The target is a polysaccharide biosynthesis protein from Clostridioides difficile, possibly just one domain of it.

Target sequence: MIPKKIHYVWFGGPKGNIENICINSWKEKLPEYEIVEWNEKNFDIEKEIKGNKFLEECYKRKLWAFISDYTRIKVLYEQGGVYMDTDMQILKDITPLLENNRLICGYEDDREYINGAIIGVEKGHPFLKDLLEYYEKEVLTSSLFTIPKIMTHLMEKNYKKIDPNNYEEGIRVYDKEYFYPFGI

Starting minibinder sequence: LSKKLASYLRPYAEEAVEIIEARGITELFDKMELHQYLRDTHGLSATEGARVLDAALEEVKRRQ

Structure prediction before any mutation:
Amino acid sequence: MIPKKIHYVWFGGPKGNIENICINSWKEKLPEYEIVEWNEKNFDIEKEIKGNKFLEECYKRKLWAFISDYTRIKVLYEQGGVYMDTDMQILKDITPLLENNRLICGYEDDREYINGAIIGVEKGHPFLKDLLEYYEKEVLTSSLFTIPKIMTHLMEKNYKKIDPNNYEEGIRVYDKEYFYPFGI
Amino acid sequence: LSKKLASYLRPYAEEAVEIIEARGITELFDKMELHQYLRDTHGLSATEGARVLDAALEEVKRRQ
Repeated sequence: MIPKKIHYVWFGGPKGNIENICINSWKEKLPEYEIVEWNEKNFDIEKEIKGNKFLEECYKRKLWAFISDYTRIKVLYEQGGVYMDTDMQILKDITPLLENNRLICGYEDDREYINGAIIGVEKGHPFLKDLLEYYEKEVLTSSLFTIPKIMTHLMEKNYKKIDPNNYEEGIRVYDKEYFYPFGI
Repeated sequence: LSKKLASYLRPYAEEAVEIIEARGITELFDKMELHQYLRDTHGLSATEGARVLDAALEEVKRRQ
């Protein structure tokens, strides 16, 4: 069962109007969900970089977007729940989309790439473990370093596709209209 | 530049090509720094930044 806990990552200064509008939509449409911000105070980046050369280099170079990419995967693996980008506005209760699935995410387009802007998952799901291992062991020697490309690559490599919207291990990939109606 | 790149993103890809060629960008972390720069400077999403960077890298490779 996917926990009713929303994670978002925000390193740095004050949030803008877009982020506030989107986070407020979560509070309005998902009132029974706990909302957790991950930031410098509760994600110990200096601890996490030990033994992780990718993250160490990101921290040294101040590549906050890529640190956020890693952080979302780490907190989801450890706690489960729903990660959302702070520019994602929720228009309807998403709880029905979580039910009977171990992991949910969406396509960002016509099924070419999985998008990492929303990820709902059980604690300890093997796909999240695959992602963490990729960042720790493979990303430094790969051309795939953005989260949509990494997620799509590992999904297709490691999981049997049952149909375009379902993979083994209880993975559901919703079409773009569920989360990204205008496409990117 | 690839015709698949959305028209509104083309100026960003043209800038990225210039940076890649001027700095000789080939290494992973330099590509990641360029991606972050494009996002921070132009307010691009992660996906928009990735598409811009991919188009730019393809164009630089094609010129070689």

Every structure here, and every gain, loss or tie in binding, is computed rather than measured.

We begin with M32Q+T47R, and the predicted affinity declines sharply. The binder's Met32 lies among the target's Phe54, Leu63, Phe66 and Phe145, while its Thr47 hydrogen-bonds to the target's Glu108. The variant cannot be placed reliably, so we have no new contacts to read. A polar amide among those rings may be costly, but so may a long arginine in threonine's place. The starting design remains our template, the best design so far.

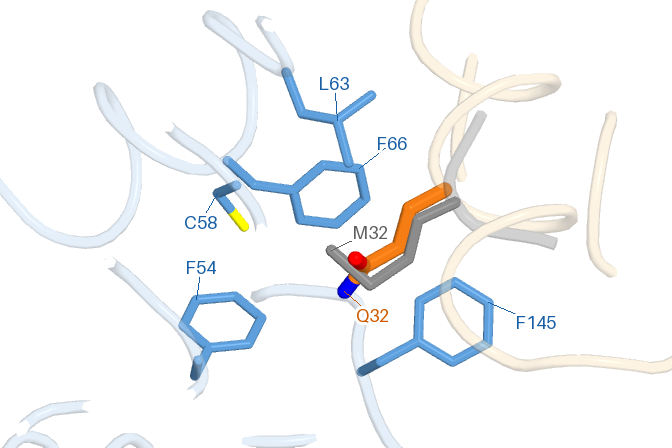
M32Q near the target's Phe54, Leu63, Phe66 and Phe145, with the old side chain gray, the new one orange and target residues blue. In every panel, a dashed line is a polar contact in that particular model; the text follows the consensus of the predictions, so the two can differ.

When F29E+Q36Y is modeled, the complex is destabilized. The binder's Phe29 rests against the target's Phe54, Glu57, Arg61 and Leu140. Glutamate keeps only Arg61 and brings its negative charge close to Glu57. At binder position 36, tyrosine trades a hydrogen bond to the target's Ala65 backbone for contact along Leu63, Trp64 and Ala65. Lost nonpolar contact and charge repulsion at 29 are plausible causes.

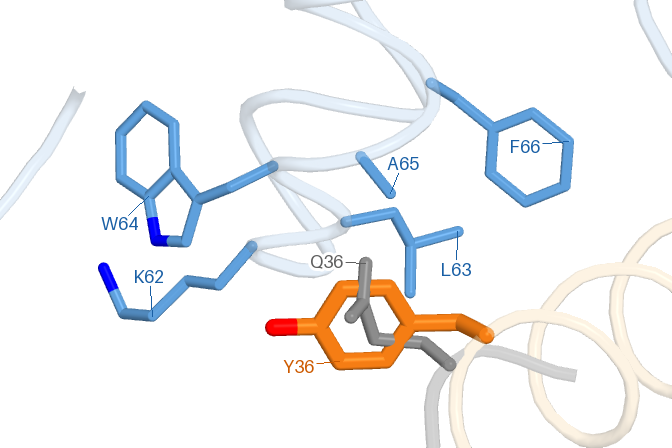
Q36Y beside the target's Leu63, Trp64 and Ala65.

R39E+R51Y is predicted to leave binding essentially unchanged. Binder position 39 only grazes the target's Ala65, whichever charge it carries. The binder's Arg51 gives up salt bridges to the target's Glu108 and Asp109, but tyrosine hydrogen-bonds to Glu112 and leans on Tyr113. This looks like an even exchange, and we keep the template.

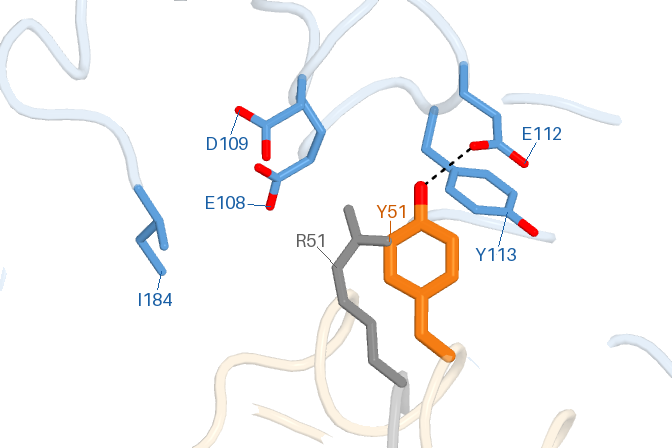
R51Y with the target's Glu108, Asp109, Glu112 and Tyr113.

Following E33S+S45T, the modeled complex is about equally stable. Shortening the binder's Glu33 removes its salt bridge to the target's Arg61 and most of its contact with Leu63. Meanwhile Thr45, in a binder loop, gains a hydrogen bond to the target's Glu108. The gain may offset the loss, or neither may matter much. We carry neither forward.

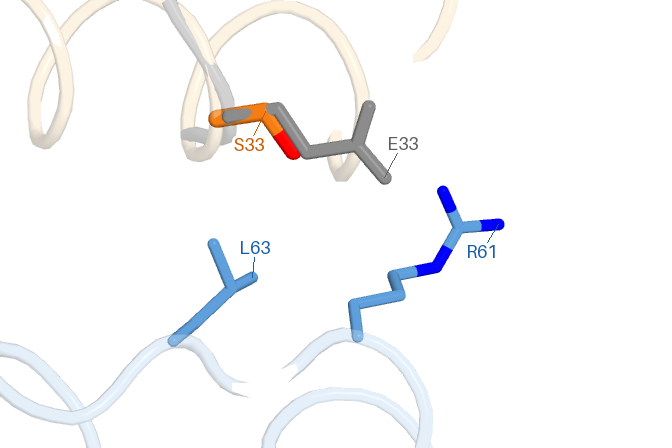
E33S next to the target's Arg61 and Leu63.

For the Q36I+A46T variant, the predicted affinity improves. Isoleucine, on the binder's second helix, drops glutamine's backbone hydrogen bond and settles against the target's Phe66. On the third helix, Ala46 makes no lasting contact, whereas threonine reaches the target's Thr146 and Pro148. The binder's His35 and Thr47 also pick up the target's Phe145 and Tyr113, respectively, although its Lys31 and Ala50 lose contacts. Compact, branched side chains seem to fit these surfaces. We cannot divide the credit, and the pair becomes the new template.

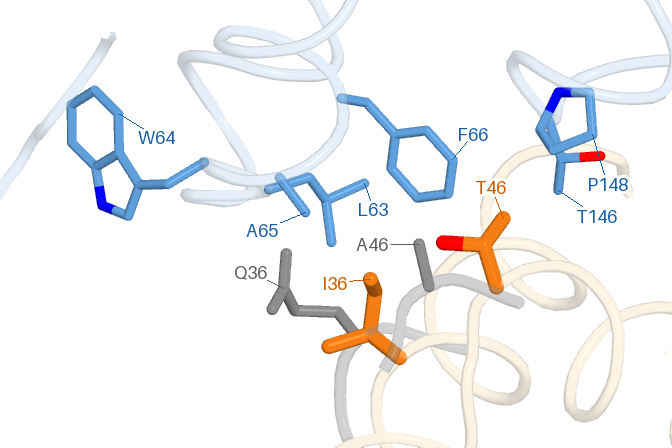
Q36I+A46T with the target's Leu63, Phe66, Thr146 and Pro148.

Modeling E33K+I36V destabilizes the complex. Lysine at binder position 33 cannot pair with the target's positive Arg61 and hardly reaches Leu63. Notice that the binder's Asp30 loses its own salt bridge to Arg61 as well. Valine still touches the target's Phe66, so the visible damage centers on the arginine, though the smaller side chain at 36 may contribute.

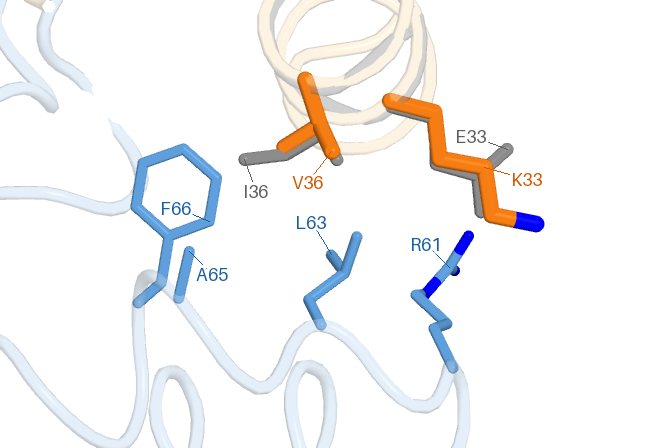
E33K+I36V near the target's Arg61, Leu63 and Phe66.

R51H+L53W is predicted to weaken binding greatly. In this template the binder's Arg51 pairs with the target's Asp109 and Glu112, and histidine holds on to neither. Tryptophan meets the target's Phe145, as leucine does. Nearby, the binder's Thr46 leaves the target's Thr146 and Pro148, and Thr47 loses its hydrogen bond to Glu108. Perhaps the bulky ring, the missing charge or both unseat the third helix.

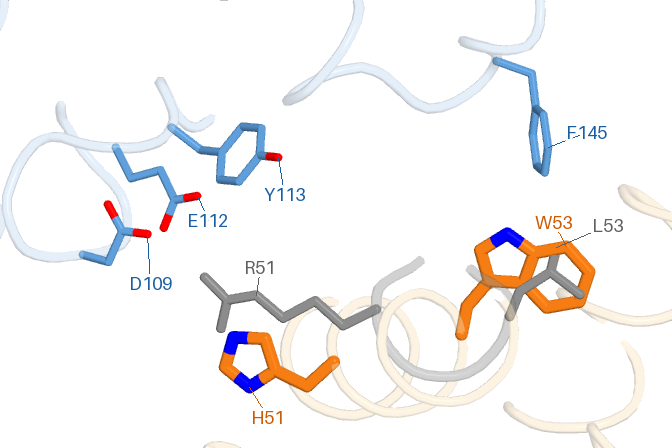
R51H+L53W with the target's Asp109, Glu112 and Phe145.

Following E33Y+H35N, the modeled complex is much less stable. Tyr33 on the binder hydrogen-bonds to the backbone of the target's Arg61, but the salt bridges from both 33 and Asp30 disappear. Asparagine at 35 abandons the target's Phe145 and Thr146 for Phe66. The binder's Phe29 also slips from the target's Phe54 toward Leu63, suggesting a shifted fit that the new contacts do not repay.

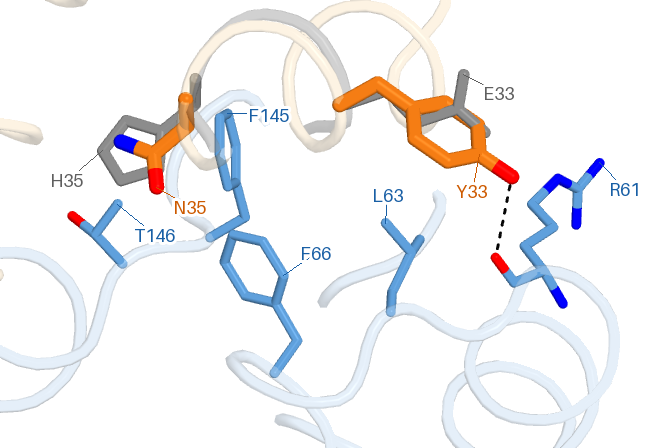
E33Y+H35N among the target's Arg61, Leu63, Phe66, Phe145 and Thr146.

For the E33L+I36V variant, the computed affinity declines. The binder's Leu33 keeps contact with the target's Leu63, and Val36 with Phe66, but again Arg61 loses both acidic partners. Compare the tolerated serine at 33, which leaves Asp30's bridge intact. Keeping some acid on Arg61 may be what counts, although the lysine and leucine trials share I36V, so we cannot exclude the valine.

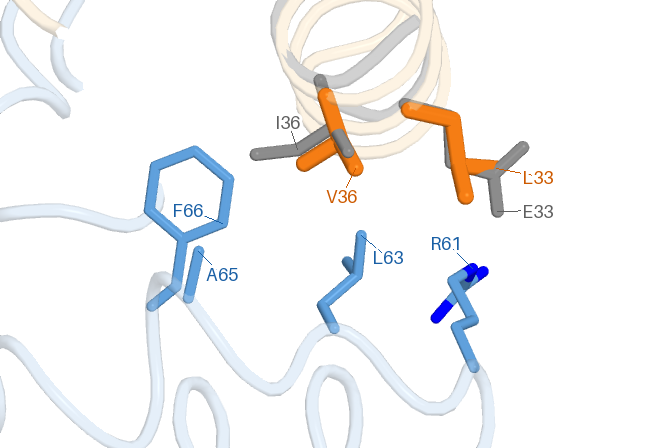
E33L+I36V beside the target's Arg61, Leu63 and Phe66.

When L28F+T46F is modeled, the complex is strongly destabilized. In the template, the binder's Leu28 sits against the target's Leu140 and Phe145, and Thr46 against Thr146 and Pro148. With both enlarged, no trustworthy bound arrangement emerges. Crowding at either site is a reasonable guess, but there are no contacts to test it against.

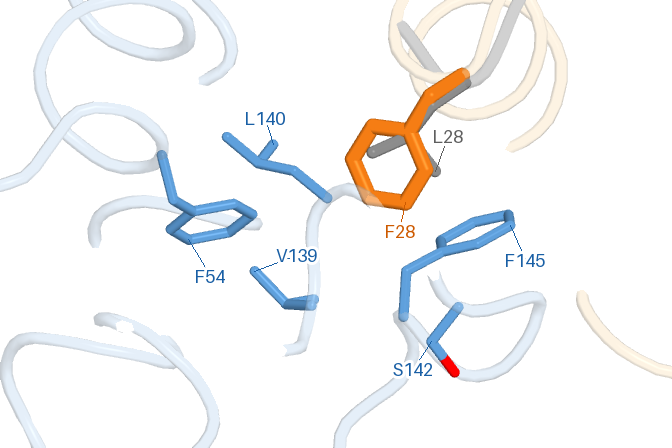
L28F near the target's Phe54, Leu140 and Phe145.

L1M+A50D is predicted to strengthen binding. The binder's first residue has no persistent target contact in either form. Ala50 merely brushes the target's Thr146 and Lys149, while aspartate lies against both and hydrogen-bonds to Thr146. A short acid should suit a neighboring hydroxyl and positive charge. The binder's Lys31, Ile36 and Thr47 also gain contact with the target's Phe145, Leu63 and Pro148, respectively. The contacts point toward Asp50, though it is never tested alone, and both mutations enter the template.

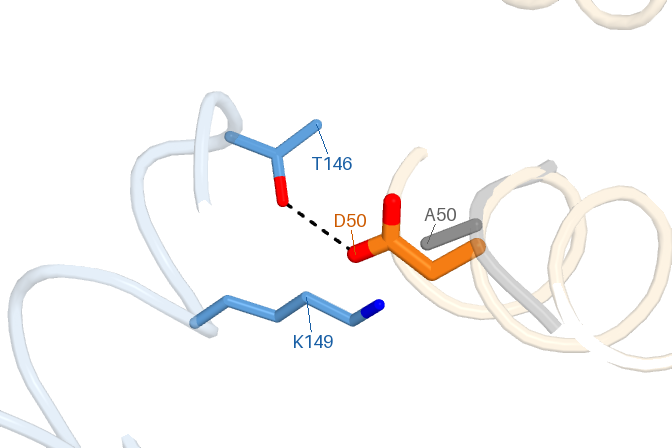
A50D with the target's Thr146 and Lys149.

Following F29D+E48L, the modeled complex is far less stable, and the binder's position on the target becomes uncertain. Its Glu48 has no regular target partner to lose. Its Phe29 does, and aspartate would replace that ring with a small negative group near the target's Phe54, Leu140 and Glu57. That mismatch is the likelier explanation.

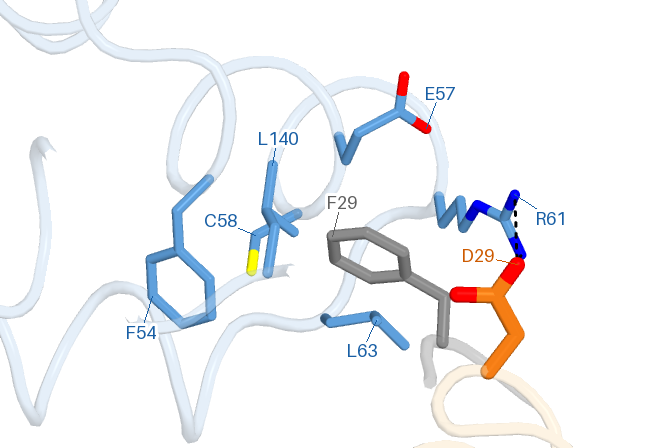
F29D among the target's Phe54, Glu57, Arg61 and Leu140.

For the K31Y+R51N variant, the predicted affinity declines. Tyrosine at binder position 31 touches the target's Phe145, just as lysine does. Asparagine at 51 loses arginine's salt bridge to the target's Glu112 and finds no replacement. The binder's Thr47 and Leu53 also come away from the target's Pro148 and Phe145. Alongside the histidine and tyrosine trials, this suggests that position 51 needs reach more than a particular charge.

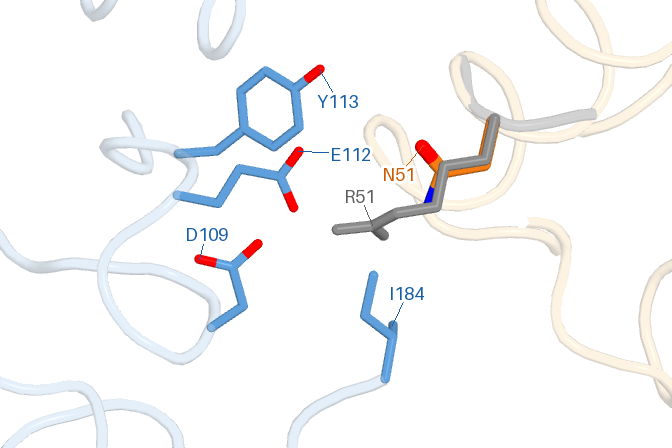
R51N near the target's Asp109, Glu112 and Tyr113.

Modeling F29Q+D30T destabilizes the complex markedly. The binder's Gln29 hydrogen-bonds to the target's Glu57 and stays against Arg61, but loses Phe54 and Leu140. Threonine at 30 forfeits the salt bridge to Arg61. The new hydrogen bond apparently cannot make up for these combined losses.

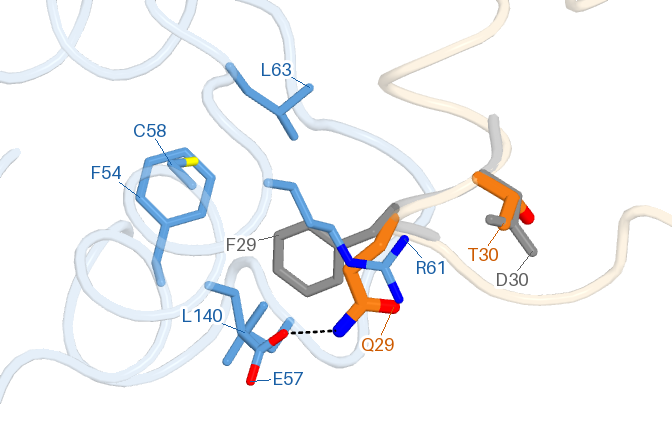
F29Q+D30T with the target's Phe54, Glu57, Arg61 and Leu140.

M32A+T46R is predicted to weaken binding severely. The binder's Ala32 still touches the target's Phe66 and Phe145 but no longer reaches Phe54, probably leaving that hydrophobic site underfilled. Arginine at binder position 46 forms a salt bridge with the target's Asp69, yet loses Thr146 and approaches the like charge of Arg72. Either mutation could account for the drop.

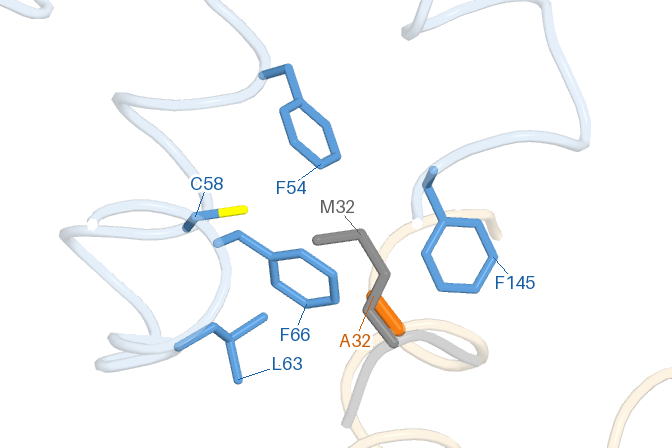
M32A among the target's Phe54, Phe66 and Phe145.

Following F29K+E48L, the modeled complex is much less stable. The binder's Leu48 stays out of the interface. You might expect Lys29 to pair with the target's Glu57, but it touches only the similarly charged Arg61, giving up Phe54 and Leu140 too. Both charges have now fared poorly at 29, which suggests that the site prefers a nonpolar surface.

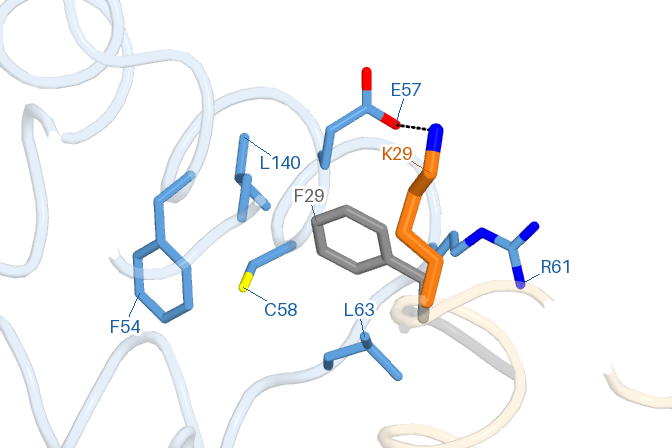
F29K near the target's Phe54, Glu57, Arg61 and Leu140.

For the F29H+E48L variant, the computed affinity declines. The binder's Leu48 again has no lasting contact. Its His29 hydrogen-bonds to the backbone of the target's Phe54 and lies against Glu57, Cys58, Arg61 and Leu63, but misses Leu140. With the same E48L alongside, histidine costs less than aspartate or lysine, so a flat ring probably preserves part of phenylalanine's role. The template stands.

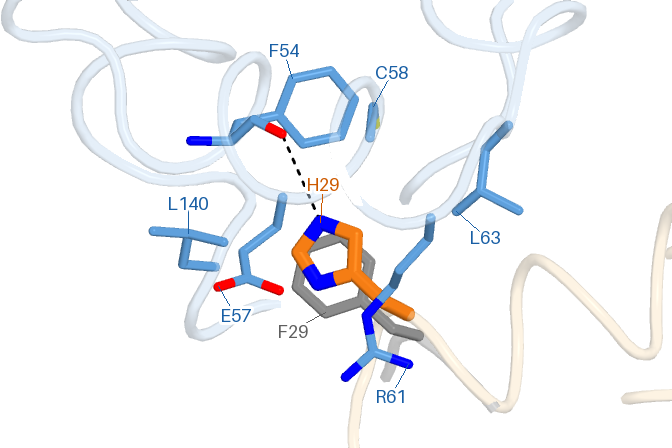
F29H among the target's Phe54, Glu57, Cys58, Arg61 and Leu63.

The best design overall carries L1M+Q36I+A46T+A50D. It is predicted to bind far better than the starting design, with a confidently modeled interface.

Final sequence: MSKKLASYLRPYAEEAVEIIEARGITELFDKMELHIYLRDTHGLSTTEGDRVLDAALEEVKRRQ

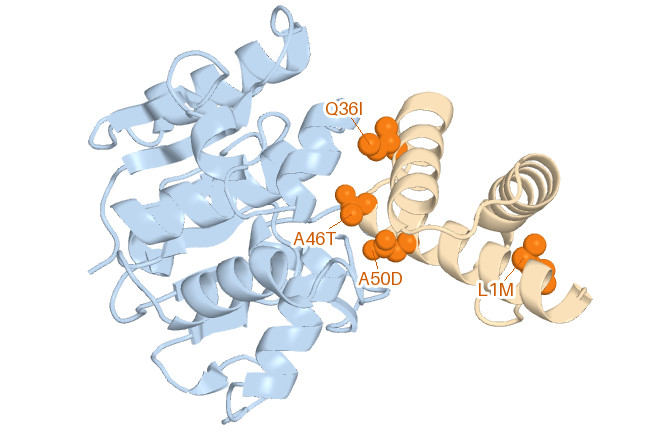
The whole final complex, with the target pale blue, the binder pale orange and the side chains that differ from the start as orange spheres.

So what does this target want? Bearing in mind that the mutations come in pairs, the predictions favor a binder whose second helix covers the target's Phe54, Leu63, Phe66, Leu140 and Phe145 with well-fitted hydrophobic side chains: Leu28, Phe29, Met32 and Ile36. The binder's Lys31 and His35, with Leu53 from the third helix, help surround Phe145. At the edge of that patch, the predictions favor acids at binder positions 30 and 33, facing the target's Arg61.

Along the third helix, they favor short polar residues. The binder's Thr46 fits the target's Thr146 and Pro148, Thr47 hydrogen-bonds to Glu108, and Asp50 meets Thr146 and Lys149, with the binder's Asp54 providing a salt bridge to that lysine. Position 51 appears to need a side chain long enough to reach the target's Glu112, such as arginine or perhaps tyrosine.

The predictions argue against charged or polar replacements for the binder's Phe29, a smaller or polar residue at 32, short side chains at 51, and leaving the target's Arg61 without an acidic partner. Extra bulk at binder positions 28, 46 and 53 is also suspect. Above all, they favor keeping the hydrophobic center intact and adding modest, complementary contacts around it.